Fitting an antibody to a helical face of a Spiroplasma stress protein

This site posed a problem of mixed chemistry: along one helix, glycines and hydrophobic side chains gave way to closely spaced charges, followed by a partly hydrophobic loop. A binder had to cover the nonpolar surface without leaving buried polar groups unpartnered. The target was an Asp23/Gls24 family envelope stress response protein from an unclassified Spiroplasma, possibly just one domain of it, and the binder was an antibody Fv. All structures here were modeled, so every effect on binding is a prediction, not a measurement.

Target sequence: MYLNVKQSEKGSINIAEGVVAGILKEQINRFILKSVKDFDIRVFISSDRSIYITINMFLSKTEDAITLSESAIIASVNKSVKTLTNLTPKNVAFAYIKK

Starting antibody: VH: EVQLQQSGPELVKPGASVKMSCKASGYTITDYPMHWVKQKPGQGLEWIGYINANTDVTKYNEKFKGKATLTSDKSSSTAYMELSSLTSEDSAVYYCARGMSFDYWGQGTLVTVSA VL: DIVMTQSPATLSVTPGDRVSLSCRASQSIGYYLHWYRQKSHESPRLLIKYAVVLASGIPSRFSGSGSGSDFTLSINSVEPEDVGVYYCQNSYRLPYTFGSGTKLEIK

Predicted starting complex, target first:
């Protein structure tokens, strides 16, 4: 499925952000380890049509260390966003949150 | 073509256990979590849990913790669900389904618990 | 747990009718909502994913709309093969939950 982000109005941009976030969450779920209790993906599409992805990883309280292949996740995200929007994200950022 | 082929129907006695299978073909089983869904005759759908074959992570609906155990075997591209301590309330069709959006479903495994 | 409420419970229609099925979530779930159709004696089949995305191989007479807590599945011209029970499903937070279904019948 392809979404035309370059021609989006503000309301259409919000739909694209929501749908892309859902599809990305599905695509990266396979990389999630036991130490990750849950995760969220935030998609922001700026007025110049730049795409920014934030992945929030919620860790269990008892985890002291986590090994996660950020490069594999980034590769999957870049591929999925390119397929969906014909664009590549300007940034894919990770946040690791205990609590 | 993606296909999920489930094992055949089971007639079992109360208190027993049953282990059913869901064989995936047409994709790599580690690419998508496998979900399991219960449907009692003439009733709606109830999510049991999932297994991520890539990481062996399982998540369960609290209602099914202790009842259902999810496993997988990457080499045979097969996911399994075991139901323990069966009662008549466990009589249902059990489906496997792929991914968060359940884009492909198995044909279902009928479990009948009868004295 | 997020409760999914579907209405109506049963909808009786004539082929060619335009119909809308409602699904409401007890809290906002964004676009994490999927629609399935289950024909008698068959497995459910995905129709719409992420509230608005038509699933592969599904006829264009089906469409989805809504976000947050209110969602609609539309069929713009019902065909006899569309008979079945339609379920919506939350995939926002575990446990994933289904609505109780809307049964679509042909008069």
């Amino acid at each position: 499925m392809y979404l035309n982000v370059k021609q989006s109005e503000k309301g259409s941009i919000n739909i694209a952000e929501g749908v892309v976030a859902g599809i990305l969450k599905e695509q990266i779920n396979r990389f999630i380890l036991k130490s990750v209790k849950d995760f969220d993906i935030r998609v922001f599409i700026s007025s110049d049509r730049s795409i920014y992805i934030t992945i929030n990883m919620f860790l269990s309280k008892t985890e002291d260390a986590i090994t996660l292949s950020e490069s594999a996740i980034i590769a999957s995200v870049n591929k999925s966003v390119k397929t969906l929007t014909n664009l590549t994200p300007k940034n894919v950022a990770f946040a690791y949150i205990k609590k | 073509e993606v296909q999920l082929q489930q094992s055949g129907p089971e007639l079992v006695k109360p208190g027993a256990s049953v282990k059913m299978s869901c064989k995936a073909s047409g994709y790599t089983i580690t690419d998508y979590p496998m979900h399991w869904v219960k449907q009692k005759p003439g009733q709606g759908l109830e999510w049991i849990g999932y297994i991520n074959a890539n990481t062996d992570v399982t998540k369960y609906n609290e209602k099914f913790k202790g009842k259902a155990t999810l496993t997988s075997d990457k080499s045979s591209s097969t996911a399994y669900m075991e139901l323990s301590s069966l009662t008549s309330e466990d009589s249902a069709v059990y489906y496997c389904a792929r991914g968060m959006s359940f884009d492909y479903w198995g044909q279902g495994t009928l479990v009948t618990v009868s004295a | 747990d997020i409760v999914m409420t579907q209405s109506p419970a049963t909808l009786s229609v004539t082929p060619g009718d335009r119909v809308s099925l409602s699904c409401r979530a007890s809290q906002s779930i964004g676009y994490y909502l999927h629609w399935y159709r289950q024909k008698s004696h068959e497995s459910p089949r995905l129709l719409i994913k992420y509230a608005v995305v038509l699933a592969s191989g599904i006829p264009s007479r089906f469409s989805g709309s809504g976000s947050g807590s209110d969602f609609t599945l539309s069929i713009n011209s019902v065909e006899p093969e569309d008979v079945g029970v339609y379920y919506c499903q939350n995939s926002y937070r575990l446990p994933y939950t289904f609505g109780s279904g809307t049964k679509l019948e042909i008069k």

H: and L: mark heavy- and light-chain residues, numbered sequentially along each chain, and unprefixed residues belong to the target. Each design was built on and compared with the reference, the best design up to that point.

1. H:Pro33Leu/H:Asp103Gly was predicted to be advantageous and became the reference. In CDR-H1, leucine packed against Asn29 as proline had, while H:103 made no lasting target contact in either form. Leucine may have fitted more snugly, but the contacts did not explain the gain.

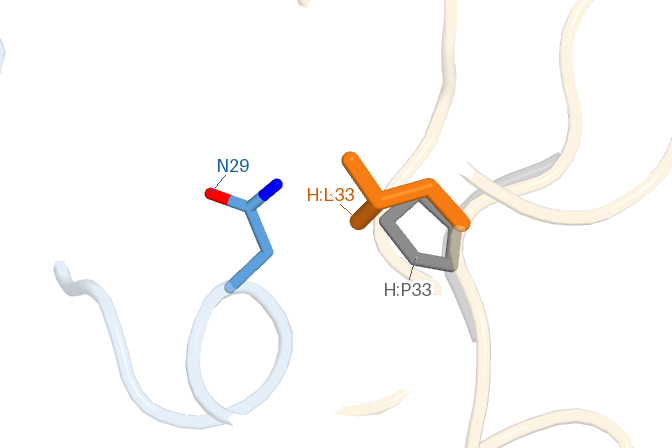
H:Pro33Leu beside Asn29, with the old side chain gray, the new one orange and target residues blue. These views use one predicted model apiece and draw its polar contacts as dashes; the text follows the consensus of the predictions, so the two can differ.

2. With H:Leu33Arg/L:Val52Tyr/L:Val53Thr, computed binding went down sharply. The complex could not be modeled reliably. H:Leu33 had rested on Asn29, L:Val53 on Met1 and Val19, and L:Val52 had grazed Ile15 and Val19. Introducing charge, bulk and polarity at these contacts could each have contributed.

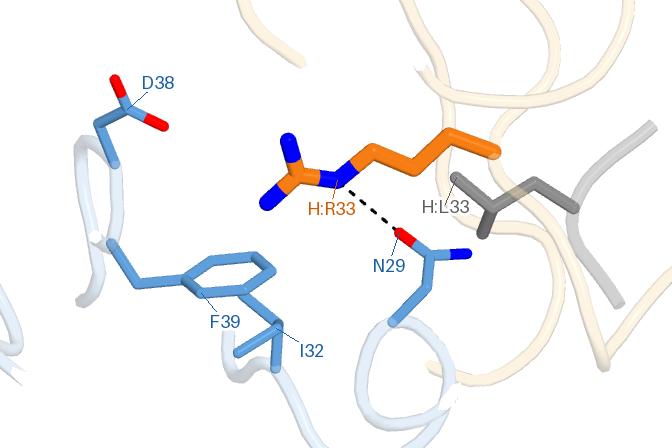
H:Leu33Arg with Asn29, Ile32, Asp38 and Phe39.

3. H:Tyr32Glu/H:Leu33Ala/H:Met100Leu was predicted to bind far worse. The glutamate, replacing a tyrosine that skimmed Gln27, lay near Glu26 and probably repelled it, while alanine hardly reached Asn29. H:Leu100 preserved methionine's contacts with Lys25 and Glu26. New hydrogen bonds appeared elsewhere, but H:Ser101 lost its backbone bond to Glu26 and L:Arg93 its salt bridge to Asp38.

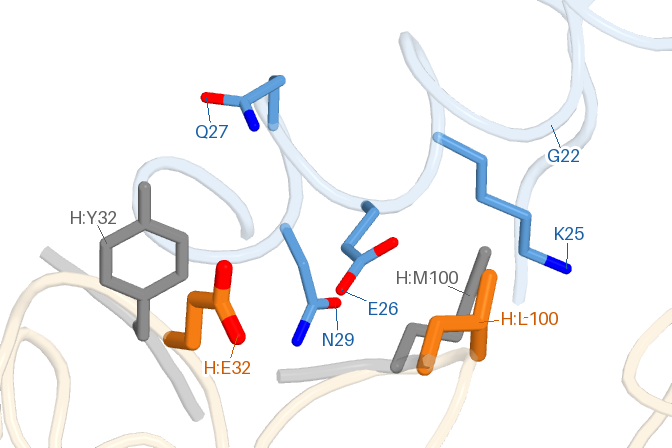
H:Met100Leu and H:Tyr32Glu with Lys25, Glu26, Gln27 and Asn29.

4. Computed binding went up with H:Ile29Leu/H:Gly99Ser/L:Leu94Asn, which became the reference. In CDR-H3, glycine had only brushed Glu26, whereas serine packed against it and hydrogen-bonded to it. A small hydroxyl suits a carboxylate, making this the likeliest source of the gain, though it was not isolated. The other two positions had no stable target contact. H:Met100's packing on Lys25 and L:Arg93's salt bridge were lost.

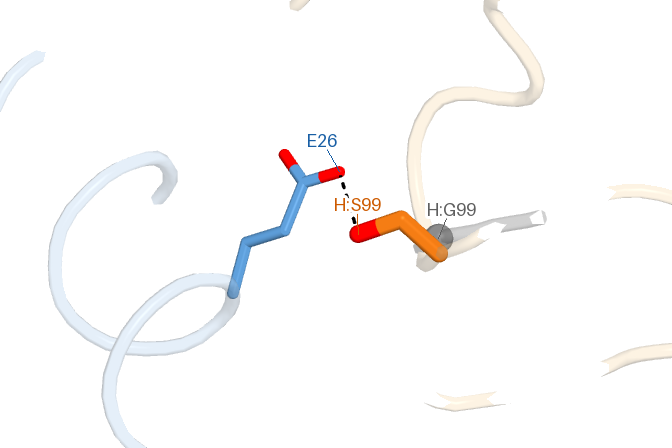
H:Gly99Ser beside Glu26.

5. H:Thr30Glu/H:Asp31Ser/L:Tyr50Asp was predicted to be severely damaging. No dependable binding geometry emerged. Both heavy-chain residues had only grazed Arg30, but L:Tyr50 in CDR-L2 had covered Val19, Gly22, Ile23 and Glu26, hydrogen-bonding to Glu26 and the Gly22 backbone. Aspartate presumably removed that cover and brought negative charge toward Glu26.

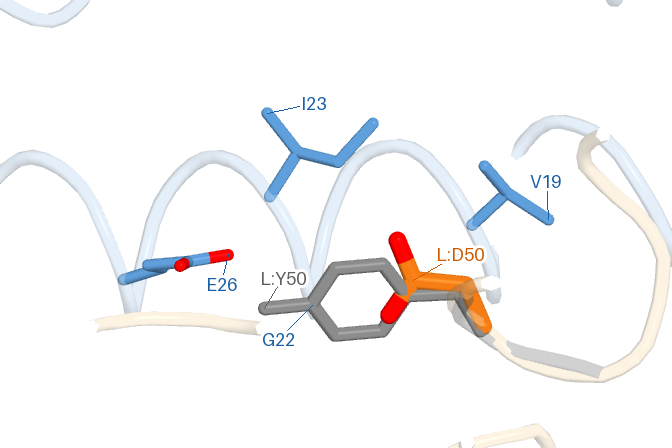
L:Tyr50Asp laid onto the reference pose, with Val19, Gly22, Ile23 and Glu26.

6. For H:Val57Ala/H:Ser101Gly/L:Tyr31Leu, computed binding fell steeply. Alanine kept valine's contact with Lys34 but lost Leu33, and glycine gave up both of serine's hydrogen bonds to Glu26. L:Leu31 still lay against Ile15 and Gly18. H:Met100 and L:Tyr50 also stopped packing on Glu26, and L:Tyr32 on Lys25, suggesting that the center of the interface had loosened.

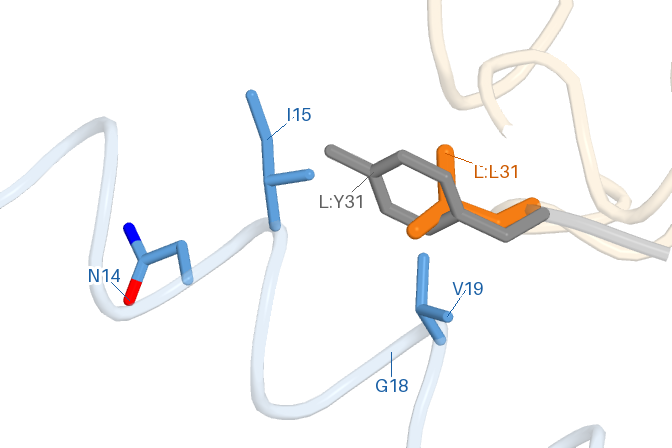
L:Tyr31Leu with Asn14, Ile15, Gly18 and Val19.

7. H:Asn52Tyr/H:Ser99Lys was predicted to bind much worse, and its placement on the target was uncertain. In CDR-H2, H:Asn52 had packed on Arg30 and hydrogen-bonded to the Asn29 and Arg30 backbone, while H:Ser99 had bonded to Glu26. Lysine offered a complementary charge, but either replacement may have been too large for such close quarters.

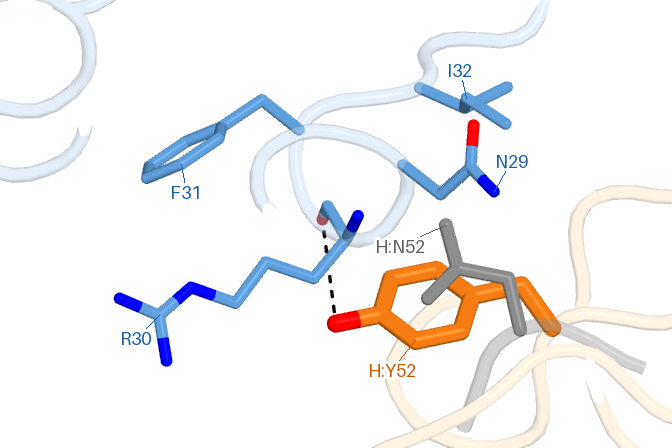
H:Asn52Tyr with Asn29, Arg30, Phe31 and Ile32.

8. Computed binding went down with H:Asn52Val/L:Leu33Phe. Valine still packed on Arg30 but could not make asparagine's hydrogen bonds. Contact with Ile32 passed from H:Thr55 to H:Val57, and H:Ser99 and H:Ser101 each lost a bond to Glu26. L:33 had no lasting target contact, but its larger side chain might have shifted neighboring loops, so valine could not be blamed alone.

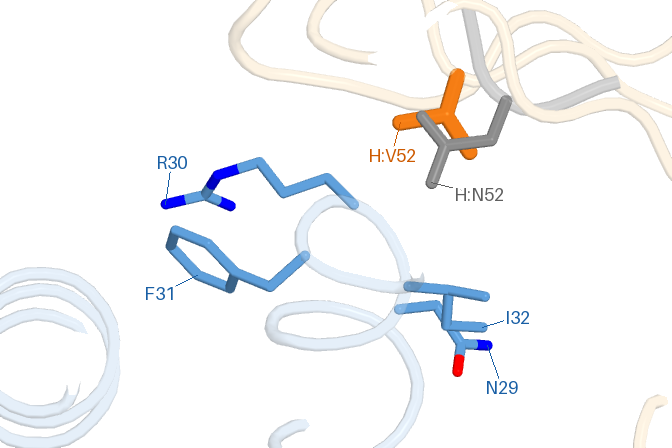
H:Asn52Val with Asn29, Arg30, Phe31 and Ile32.

9. H:Asp31Asn/H:Thr55Asn/L:Val53Met was predicted to be damaging. H:Asn55 kept threonine's hydrogen bond to the Ile32 backbone but no longer packed on Ile32 or Leu33, perhaps for want of the methyl group. H:31 lost its charge and remained at the fringe of Arg30, which H:Asn54 stopped packing against. L:Met53 reached Ile23 as well as Val19, evidently without compensating.

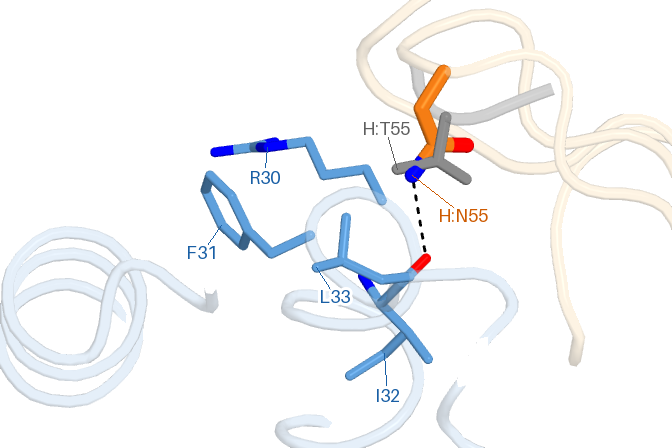
H:Thr55Asn with Arg30, Phe31, Ile32 and Leu33.

10. The pair H:Leu33Thr/H:Asn54Tyr was predicted to bind worse. The shorter threonine nearly lost touch with Asn29. Tyrosine packed on Arg30 and Phe31 but sacrificed asparagine's hydrogen bond to the Arg30 backbone. Neither the added aromatic contact nor a new bond from the H:Thr30 backbone to Arg30 appeared to cover these losses.

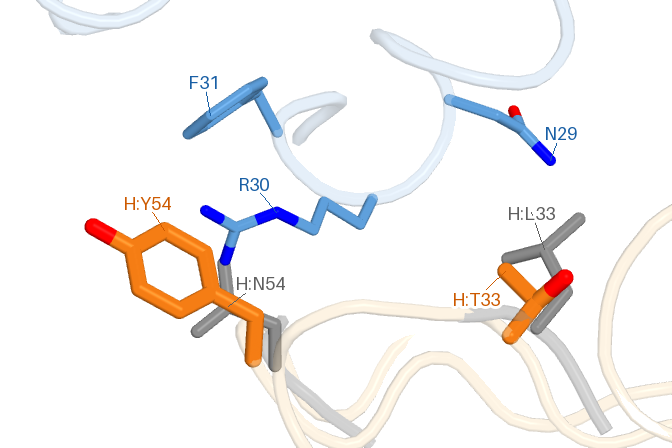
H:Asn54Tyr and H:Leu33Thr with Asn29, Arg30 and Phe31.

11. H:Asn52Asp/H:Asp56Val/L:Val53Thr sent computed binding far down, leaving no trustworthy model of the complex. Aspartate resembles asparagine in shape but cannot donate hydrogen bonds to backbone carbonyls, and probably sat poorly against the Asn29 and Arg30 backbone. Threonine also made the contact with Val19 more polar. H:Asp56 had made no consistent target contact.

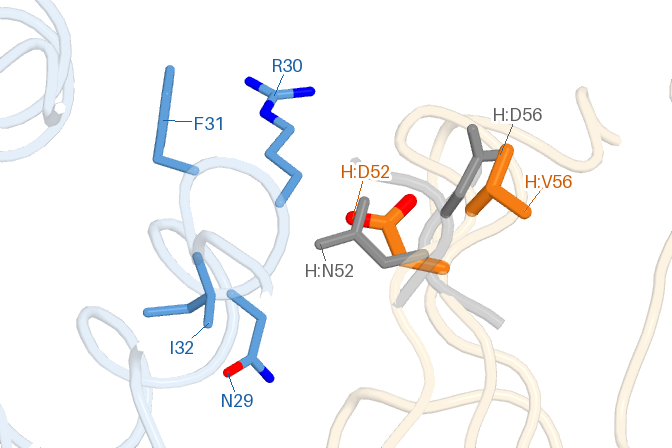
H:Asn52Asp and H:Asp56Val with Asn29, Arg30, Phe31 and Ile32.

12. With H:Asn52Val/H:Thr55Asn/L:Val53Ile, the antibody was predicted to bind worse. Valine again kept only the packing on Arg30, and H:Asn55 only the bond to Ile32, while isoleucine added Met1 to the Val19 contact. Polar contacts formed elsewhere, including a salt bridge from L:Arg93 to Asp40, but H:Ser99 and H:Met100 lost hydrogen bonds to Glu26, which may have mattered more.

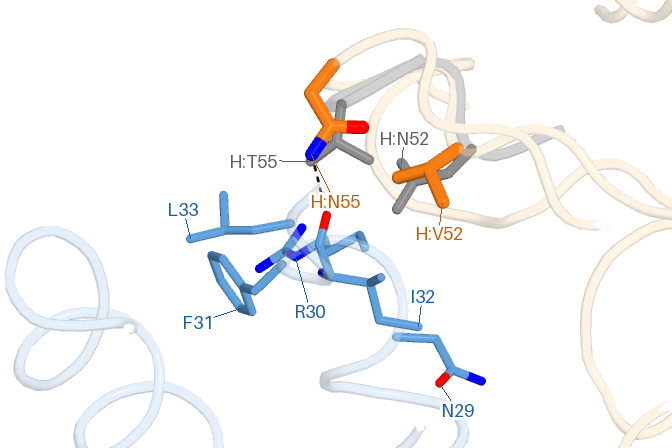
H:Asn52Val and H:Thr55Asn with Asn29, Arg30, Ile32 and Leu33.

13. H:Thr55Val/H:Ser101Glu lowered computed binding. Valine matched threonine's shape and still touched Leu33, but lost Ile32 and, lacking a hydroxyl, the hydrogen bond. Glutamate replaced serine's two bonds to Glu26 with packing between like charges. H:Met100 and L:Tyr50 also lost contacts with Glu26, consistent with repulsion disturbing that cluster.

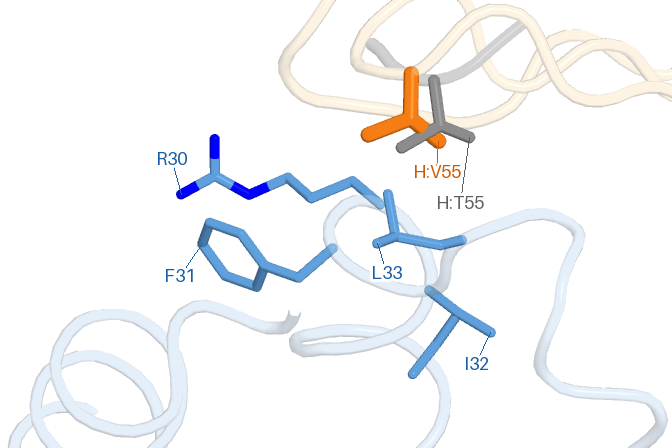
H:Thr55Val with Arg30, Phe31, Ile32 and Leu33.

14. H:Asn52Gln/H:Met100Gln/H:Ser101Arg was predicted to be highly damaging. Modeling did not settle on a convincing complex. The mutations lengthened the side chain facing the Asn29 and Arg30 backbone and replaced two residues that had held Glu26. As in design 7, a long positive residue did not rescue the design, possibly because space around Glu26 was tight.

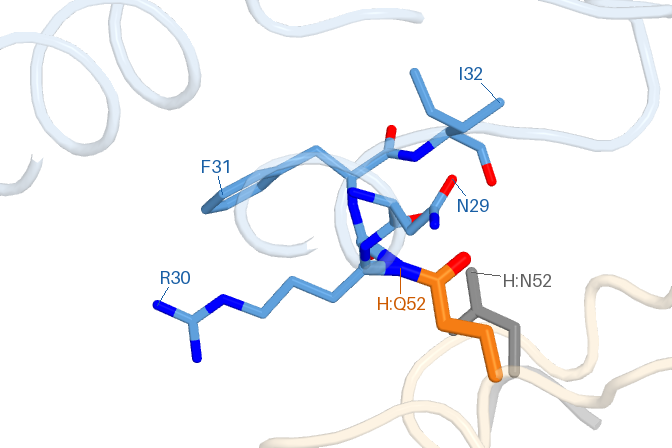
H:Asn52Gln with Asn29, Arg30, Phe31 and Ile32.

15. Computed binding dropped greatly for H:Thr55Ile/L:Tyr32Phe/L:Tyr50Leu, and the bound arrangement was unresolved. All three lost a hydroxyl, including those that had bonded to Ile32, Gly22 and Glu26. L:Tyr32 had packed on Gly22 and Lys25. L:50 also lost its ring, which may have mattered because glycine leaves a flat patch on a helix that suits an aromatic face.

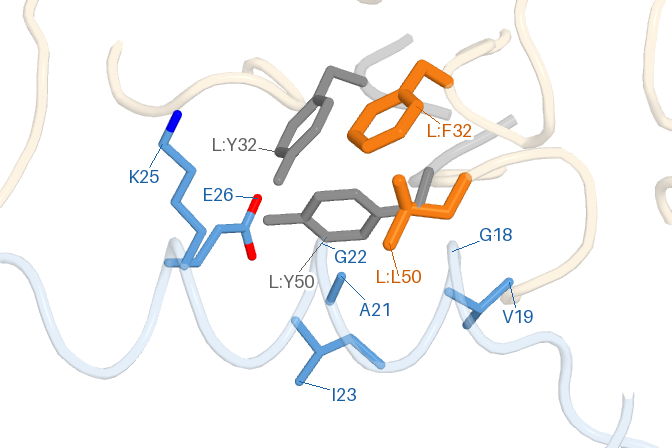
L:Tyr50Leu and L:Tyr32Phe with Val19, Gly22, Ile23, Lys25 and Glu26.

16. H:Asn52Val/L:Tyr50Phe/L:Pro95Ile was predicted to bind better and became the reference. Phenylalanine stayed on Gly22, Ile23 and Glu26, without tyrosine's hydrogen bonds or its Val19 contact. Valine also gave up hydrogen bonds, but this time packed on Ile32 as well as Arg30. H:Asn54 lost its packing on Arg30, while H:Val57 gained Ile32 and H:Met100 regained Lys25. L:95 made no lasting target contact, yet neighboring L:Asn94 now bonded to Asn29, perhaps because removing proline freed CDR-L3. Given designs 8 and 12, valine's effect seemed to depend on the accompanying mutations.

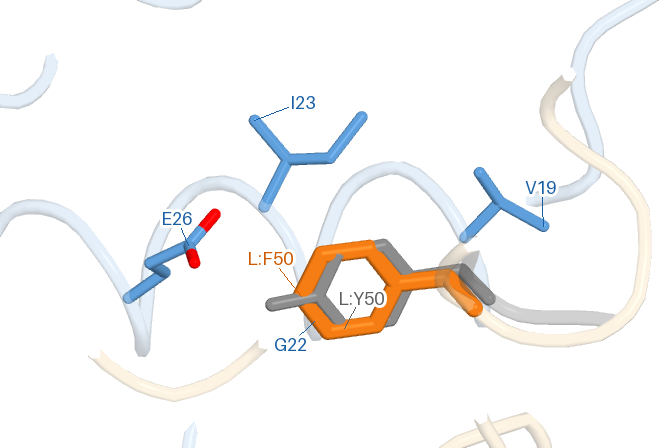
L:Tyr50Phe with Val19, Gly22, Ile23 and Glu26.

17. H:Leu33Pro/H:Val52Asn/L:Ile95Pro, which restored three starting residues, was predicted to bind worse. H:Pro33 still packed on Asn29, and asparagine recovered its bonds to the Asn29 and Arg30 backbone. However, H:52 and H:Val57 both lost Ile32, and L:Asn94 lost hydrogen bonds to Asn29 and Asp38. Since L:Phe50 remained, the three reverted positions evidently mattered as a group.

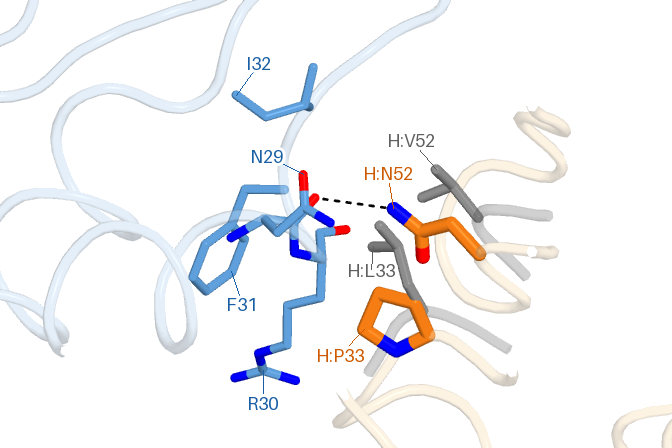
H:Val52Asn and H:Leu33Pro with Asn29, Arg30, Phe31 and Ile32.

Design 16 was the best overall and was predicted to bind far better than the start, with a confidently modeled interface. It carried H:Ile29Leu/H:Pro33Leu/H:Asn52Val/H:Gly99Ser/H:Asp103Gly and L:Tyr50Phe/L:Leu94Asn/L:Pro95Ile.

Final antibody: VH: EVQLQQSGPELVKPGASVKMSCKASGYTLTDYLMHWVKQKPGQGLEWIGYIVANTDVTKYNEKFKGKATLTSDKSSSTAYMELSSLTSEDSAVYYCARSMSFGYWGQGTLVTVSA VL: DIVMTQSPATLSVTPGDRVSLSCRASQSIGYYLHWYRQKSHESPRLLIKFAVVLASGIPSRFSGSGSGSDFTLSINSVEPEDVGVYYCQNSYRNIYTFGSGTKLEIK

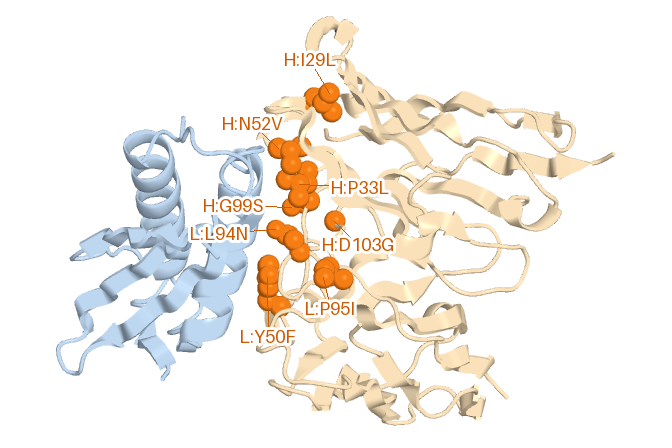
The final complex, with the target pale blue, the antibody pale orange and side chains that differ from the start as orange spheres.

For this target, the predictions favored surrounding Glu26 with small, neutral hydrogen-bond donors at H:Ser99 and H:Ser101, alongside the backbone and hydrophobic side chain of H:Met100. On the helix from Gly18 to Lys25, they favored aromatic rings at L:31, L:32 and L:50, where the last needed no hydroxyl, with L:Val53 against Val19.

Around the helix end and loop, the favored combination placed H:Leu33 on Asn29 and compact valines at H:52 and H:57 around Ile32. H:Asn54 and H:Thr55 bonded to the target backbone, threonine also packing on Leu33. H:Asp31 paired with Arg30, and L:Asn94 bridged Asn29 and Asp38.

The predictions disfavored designs with acidic residues near Glu26, long positive residues at H:99 or H:101, larger or charged residues at H:52, small residues at H:33, or loss of the ring at L:50 or the threonine at H:55. Because mutations always came in groups, these preferences were inferences from combinations, not verdicts on single residues.